# Mutating a nanobody against a bacterial ferredoxin

The target is a bacterial ferredoxin: MPDPQNRVAFNVPGRWYIDASCVNCGLCPAEVPDVFRETPDGISSYVWRQPQSPQGEAACEDMAGRCPTNSIGNDGAVAITEDAAMLPRHA

The starting binder is a nanobody, numbered sequentially like the target: QVQLQESGGGLVQPGGSLRLSCAASGSTSSIISDGWYRQAPGKQRELVAAIFSNGGTFYADSVKGRFTISRDNAKNTVYLQMNSLKPEDTAVYYCTAADILLKRKYWGQGTQVTVSS

Computed backbone of the complex, before any changes:
């Protein structure tokens, strides 16, 4: 289960994110480059732009089911008001 | 603790076929994905095909229907069967393996594929 409290730092805010369990297999940036990109250091993938259409949302849902490490989450907007400084940060 | 060695590259005429092999050695029990990337001169490296431990696969649009990735677990070897080759397939091909425990991606040294008449 992806953890919104463990997301990769490069993710832009929003519903979709990559968490730190990602092993950078290359799948999601190759399939959905409008949303996913490889980090500059090559260690992970991240969400550089939230999906902009129902088709983009569907592509992200498909990718979450295909991610070999289950690192793609869709609850980033529900659990992250703390990143706007209301809750303690996790280690 | 994984070493990858590509083989099977070479010169081939357009329309021909090649089979690339990627032999893995070392501690391979936690590998959850294997992949083939390619990089042509002056171009960015691109993922061409991948195979995952759950049996899923990926192919870039430019190679769908022409390339097939497969894995022989007994030999710890991943293959890329490349059919109907085109000049635009000319590149250095690299195999990769991603380790879930170590959170590390290993790369081979690359093998040159040249498609030219």
């Amino acid at each position: 289960m992806p953890d919104p409290q463990n997301r990769v730092a490069f993710n832009v805010p929003g519903r979709w994110y990559i968490d730190a369990s990602c092993v950078n297999c290359g799948l999601c940036p190759a399939e959905v480059p409008d949303v996913f990109r490889e980090t500059p250091d090559g260690i992970s993938s991240y969400v550089w732009r939230q999906p902009q259409s129902p088709q983009g949302e569907a592509a992200c849902e498909d990718m979450a089911g295909r991610c070999p490490t289950n690192s793609i989450g869709n609850d980033g907007a529900v659990a992250i008001t703390e990143d706007a400084a209301m809750l303690p940060r996790h280690a | 603790q994984v070493q990858l060695q590509e083989s099977g590259g070479g010169l081939v005429q357009p329309g021909g076929s090649l089979r690339l092999s990627c032999a893995a050695s070392g501690s391979t029990s936690s590998i959850i994905s294997d992949g083939w990337y390619r990089q042509a001169p002056g171009k960015q490296r691109e993922l061409v095909a991948a195979i995952f431990s759950n049996g899923g696969t990926f192919y870039a649009d430019s190679v769908k229907g022409r390339f097939t990735i497969s894995r022989d677990n007994a030999k710890n070897t991943v293959y890329l069967q490349m059919n109907s080759l085109k000049p635009e397939d000319t590149a250095v091909y690299y195999c990769t393996a991603a380790d879930i425990l170590l959170k590390r991606k290993y790369w081979g040294q690359g093998t040159q594929v040249t498609v030219s008449s």

All structures and binding effects described here come from computation, not from laboratory measurement.

## 1. F58N

What happens when Phe58, in the binder's CDR2 loop, becomes asparagine? F58N underperforms badly in silico. The phenyl ring lies against the target's helical residues Leu27, Ala30 and Glu31, whereas the mutant cannot be placed reliably. A small polar amide probably cannot cover this largely nonpolar patch.

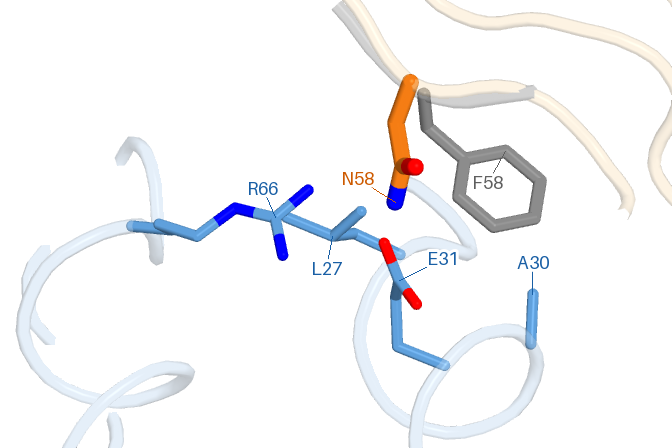
F58N laid onto the earlier pose near target Leu27, Ala30, Glu31 and Arg66, with the old side chain gray, the new one orange and the target's residues blue. Dashes in these pictures mark polar contacts in a single prediction; the description keeps to bonds found in a majority of the models.

## 2. F52M

Can methionine replace the binder's other CDR2 phenylalanine? F52M is strongly disfavored by the calculation. Phe52 rests against the target's Cys25, Leu27 and Pro68, and with methionine no dependable binding mode emerges. Both side chains are hydrophobic, so the ring's flat, rigid shape may be what counts.

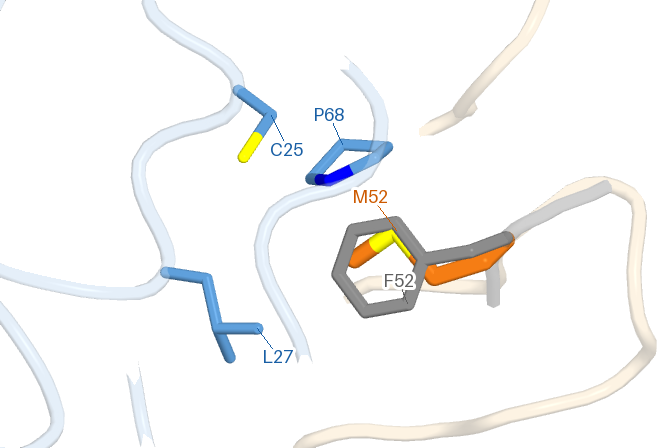
F52M beside target Cys25, Leu27 and Pro68.

## 3. F58M

How does methionine fare at position 58? The predicted effect of F58M is large and negative. The model again cannot settle on a complex to compare with the ring's contacts to target Leu27, Ala30 and Glu31. Hydrophobicity alone seems insufficient here too.

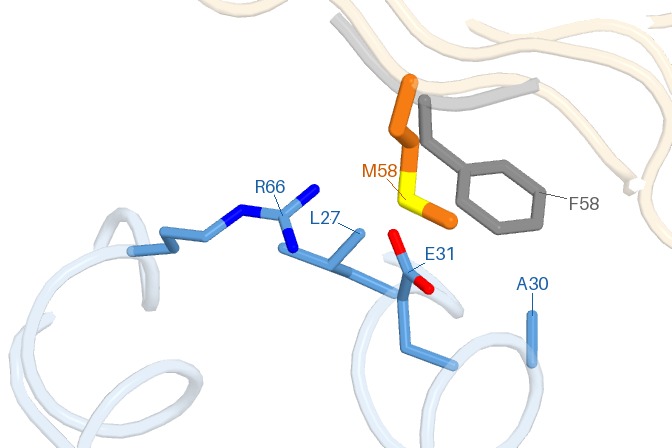
F58M laid onto the earlier pose near target Leu27, Ala30, Glu31 and Arg66.

## 4. F52Y

What if position 52 keeps its ring and gains a hydroxyl? F52Y is expected to be a much weaker binder, and its placement is uncertain. The site formed by target Cys25, Leu27 and Pro68 may offer that hydroxyl neither room nor a hydrogen-bond partner.

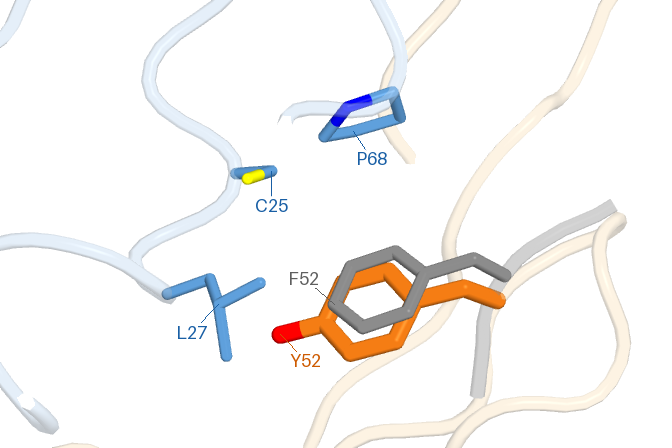
F52Y beside target Cys25, Leu27 and Pro68.

## 5. I100F

What does phenylalanine do in place of Ile100, in the binder's CDR3? I100F outperforms the starting design in silico and becomes the incumbent, the best design so far. Isoleucine sits against the target's Thr69, while phenylalanine only grazes Thr69 and Val23. These lighter contacts do not explain the gain.

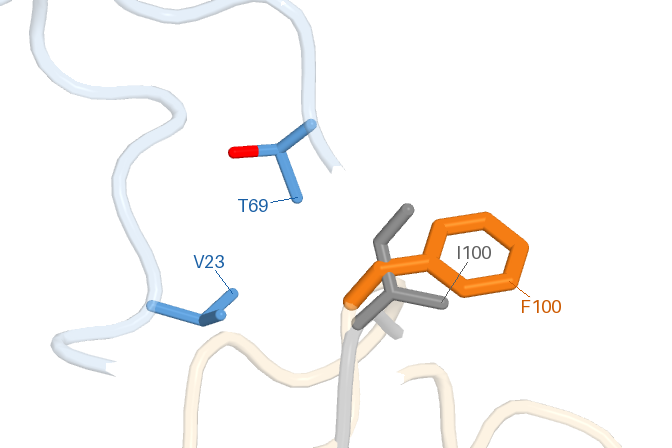
I100F beside target Val23 and Thr69.

## 6. F52L and K103L

How does the incumbent respond to leucines at both position 52 and CDR3 position 103? The calculation heavily disfavors F52L with K103L and finds no trustworthy arrangement. The candidate gives up the ring against target Cys25, Leu27 and Pro68, along with a lysine that here just brushes target Ala20, Ser21 and Val23. This result alone cannot divide the blame.

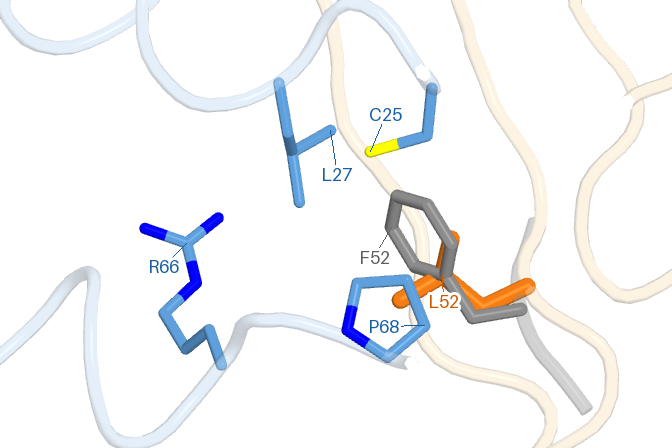
F52L beside target Cys25, Leu27, Arg66 and Pro68.

## 7. F52L

And what does F52L do by itself? It underperforms the incumbent in silico, though less severely than the pair. Leucine keeps the contacts with target Leu27 and Pro68 but loses Cys25, suggesting that it fills the site incompletely. The comparison also implies that K103L adds damage of its own.

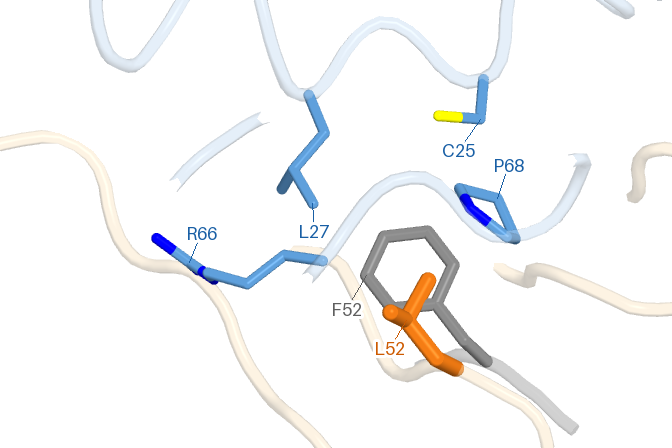
F52L beside target Cys25, Leu27, Arg66 and Pro68.

## 8. A98L and K103R

What follows from enlarging two CDR3 residues through A98L and K103R? The predicted effect is sharply negative. In the incumbent, Ala98 nestles against target Val23 and Lys103 skims Ala20, Ser21 and Val23, but the candidate's position is unresolved. Either larger side chain could crowd this target loop, and neither is tested alone.

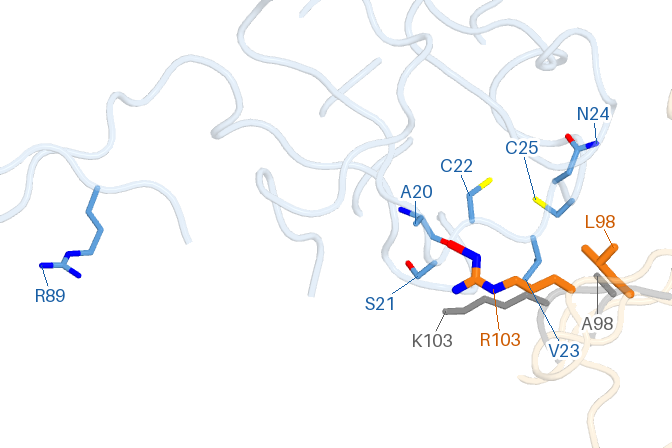
K103R and A98L beside target Ala20 through Cys25 and Arg89.

## 9. T57S and D99E

Do two conservative mutations, T57S in CDR2 and D99E in CDR3, make a difference? The pair is favored by the calculation and joins I100F in the new incumbent. Thr57 has only slight contact with the target's Arg66, whereas Ser57 forms a backbone hydrogen bond to it. Glu99, like the aspartate before it, hardly reaches target Val23.

Elsewhere, the binder's Lys103 settles against target Ser21, while its Lys105 loses close packing with Asn24. The new hydrogen bond may help, but neither mutation can be credited separately.

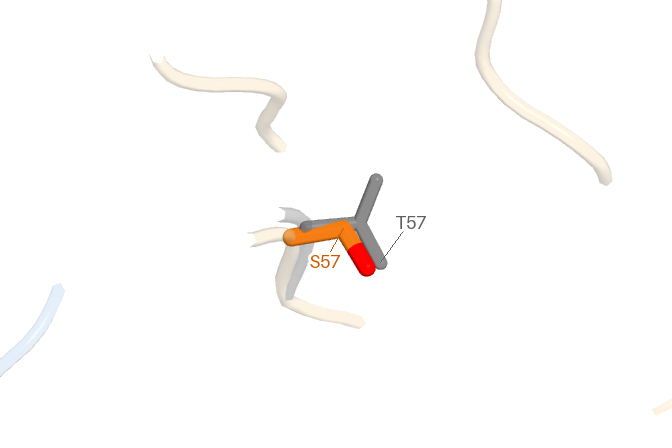
T57S, with no target residue close enough to be drawn.

## 10. S57K

Would lysine serve at position 57? S57K is expected to be a weaker binder than the incumbent. The backbone hydrogen bond to target Arg66 gives way to a glancing contact. A long, positive side chain may sit poorly near arginine and shift the backbone.

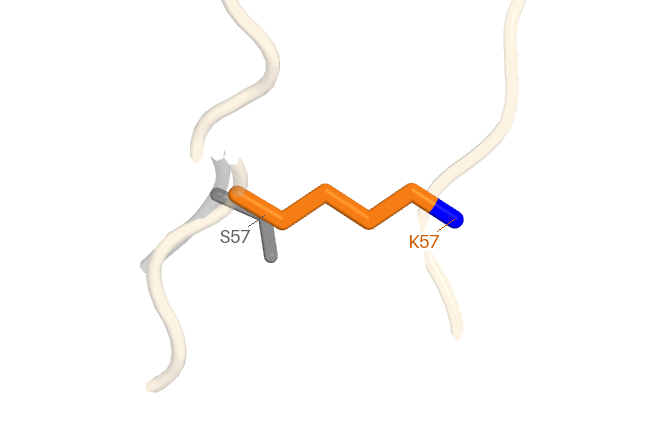
S57K, with no target residue close enough to be drawn.

## 11. N54Q

What comes of lengthening CDR2's Asn54 by one methylene? N54Q has a negative predicted effect. Asparagine lightly touches target Arg66, Cys67 and Pro68, while glutamine retains only the touch on Pro68. The binder also loses Ser57's hydrogen bond to Arg66 and Lys103's packing against Ser21. A peripheral residue may thus influence how the whole binder sits.

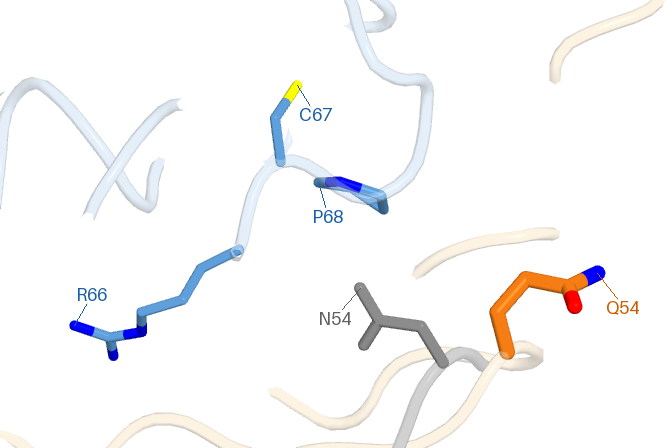
N54Q beside target Arg66, Cys67 and Pro68.

## 12. F58Y

What does a hydroxyl do on the ring at position 58? F58Y outperforms the incumbent in silico and is carried forward. Tyrosine preserves the contacts with target Leu27, Ala30 and Glu31, and the binder's Lys105 regains its packing against Asn24. The ring's polar edge may suit the neighborhood of Glu31, although no new hydrogen bond appears to account for the gain.

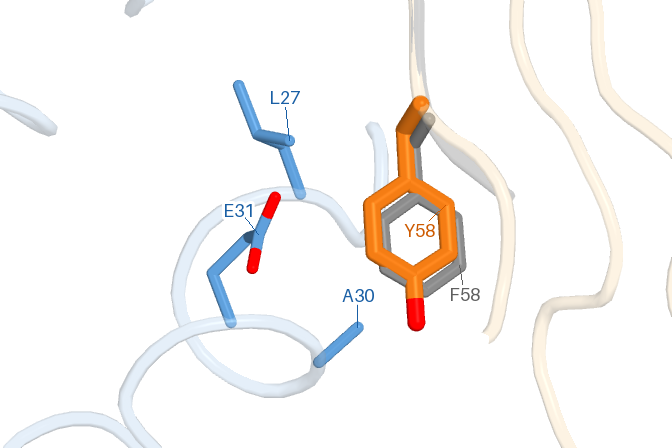
F58Y beside target Leu27, Ala30 and Glu31.

## 13. Y58W

How about a larger aromatic there? Y58W is disfavored by a wide margin in the calculation. Tryptophan still lies against target Leu27 and Ala30 and trades packing with Glu31 for a hydrogen bond, but neighboring Ser57 loses its bond to target Arg66. The bulkier indole plausibly displaces CDR2, costing more than the new bond returns.

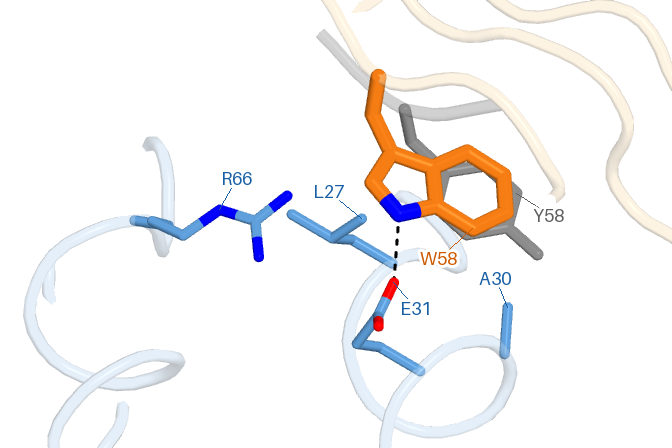
Y58W beside target Leu27, Ala30, Glu31 and Arg66.

## 14. K103Y

Can tyrosine stand in for the binder's Lys103? K103Y falls far behind the incumbent in silico, with no credible placement on the target. Lysine now hydrogen-bonds to the backbone of target Ala20 and leans against Ser21. Its slim, flexible chain and terminal amine probably reach that backbone in a way a rigid ring cannot.

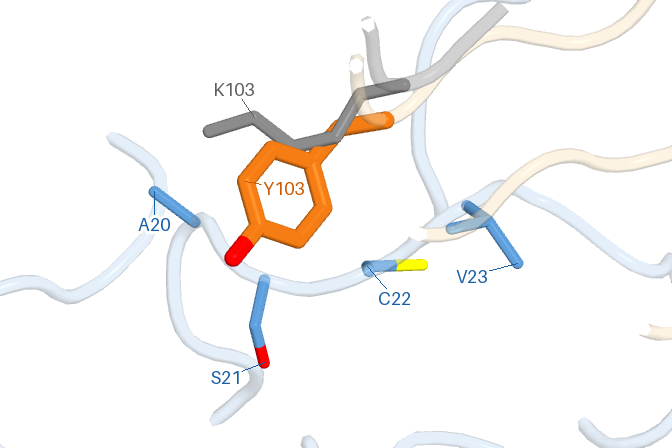
K103Y beside target Ala20, Ser21, Cys22 and Val23.

## 15. F52M

Does F52M behave differently in the current incumbent? Its predicted effect is again strongly negative. This time the complex can be modelled, and methionine, like leucine, meets target Leu27 and Pro68 but misses Cys25. That supports the inference that spanning this site takes a phenyl ring.

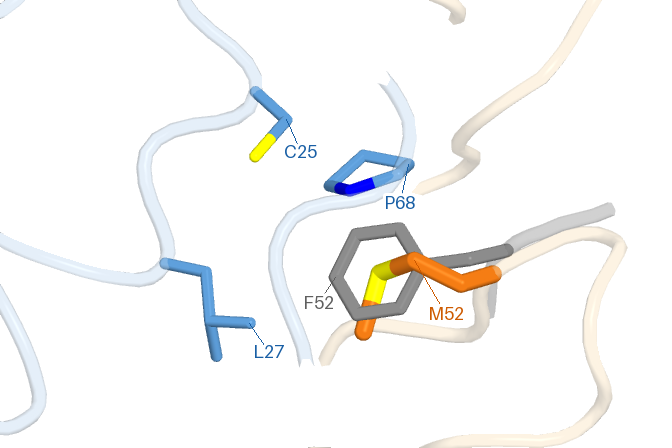
F52M beside target Cys25, Leu27 and Pro68.

## 16. Y58I and K105R

What happens when Y58I is combined with K105R in CDR3? The candidate is expected to be a far weaker binder, and its orientation is left in doubt. It replaces both the ring against target Leu27, Ala30 and Glu31 and a lysine that lies along Asn24 and hydrogen-bonds to its backbone. Earlier nonaromatic residues at 58 make isoleucine a suspect, but the two effects cannot be separated.

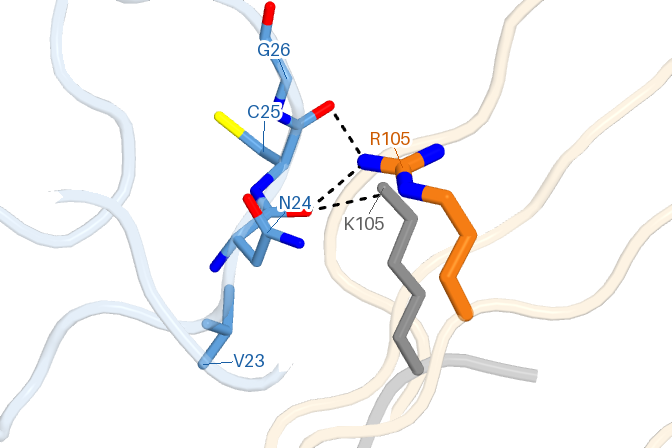
K105R beside target Val23, Asn24, Cys25 and Gly26.

## What the predictions favor

The best design is candidate 12, which carries T57S, F58Y, D99E and I100F and far outperforms the starting nanobody in silico: QVQLQESGGGLVQPGGSLRLSCAASGSTSSIISDGWYRQAPGKQRELVAAIFSNGGSYYADSVKGRFTISRDNAKNTVYLQMNSLKPEDTAVYYCTAAEFLLKRKYWGQGTQVTVSS

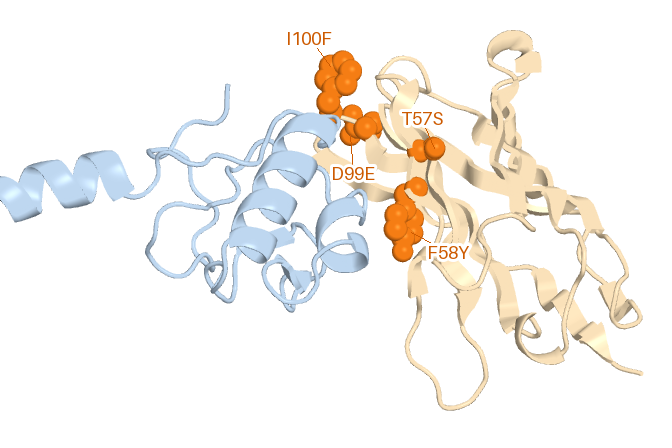
The final complex, with the target pale blue, the binder pale orange and the side chains that differ from the start as orange spheres.

In this confidently modelled interface, the predictions favor two CDR2 rings flanking the target's Leu27. Position 52 calls for phenylalanine against Cys25, Leu27 and Pro68. Position 58 calls for a single aromatic ring against Leu27, Ala30 and Glu31, preferably tyrosine. Nearby, they favor the short polar Asn54 and Ser57, the latter with a backbone hydrogen bond to target Arg66.

In CDR3, the favored design keeps Lys103 and Lys105 bonded to the target backbone at Ala20 and Asn24, and a small Ala98 against Val23, though Ala98 and Lys105 are never varied alone. Phe100 is preferred to isoleucine for unclear reasons, and Glu99 is supported only together with Ser57. Three untested binder residues complete the interface: CDR1's Ile32 against Pro68 and Thr69, framework Leu47 against Gly26 and Ala30, and framework Arg45 in a salt bridge with Glu38.

The calculations argue against nonaromatic residues at 52 or 58, tyrosine at 52, tryptophan at 58, glutamine at 54, lysine at 57 and the replacements tried for Lys103. On this target, they appear to reward precise shape more than added bulk or hydrophobicity.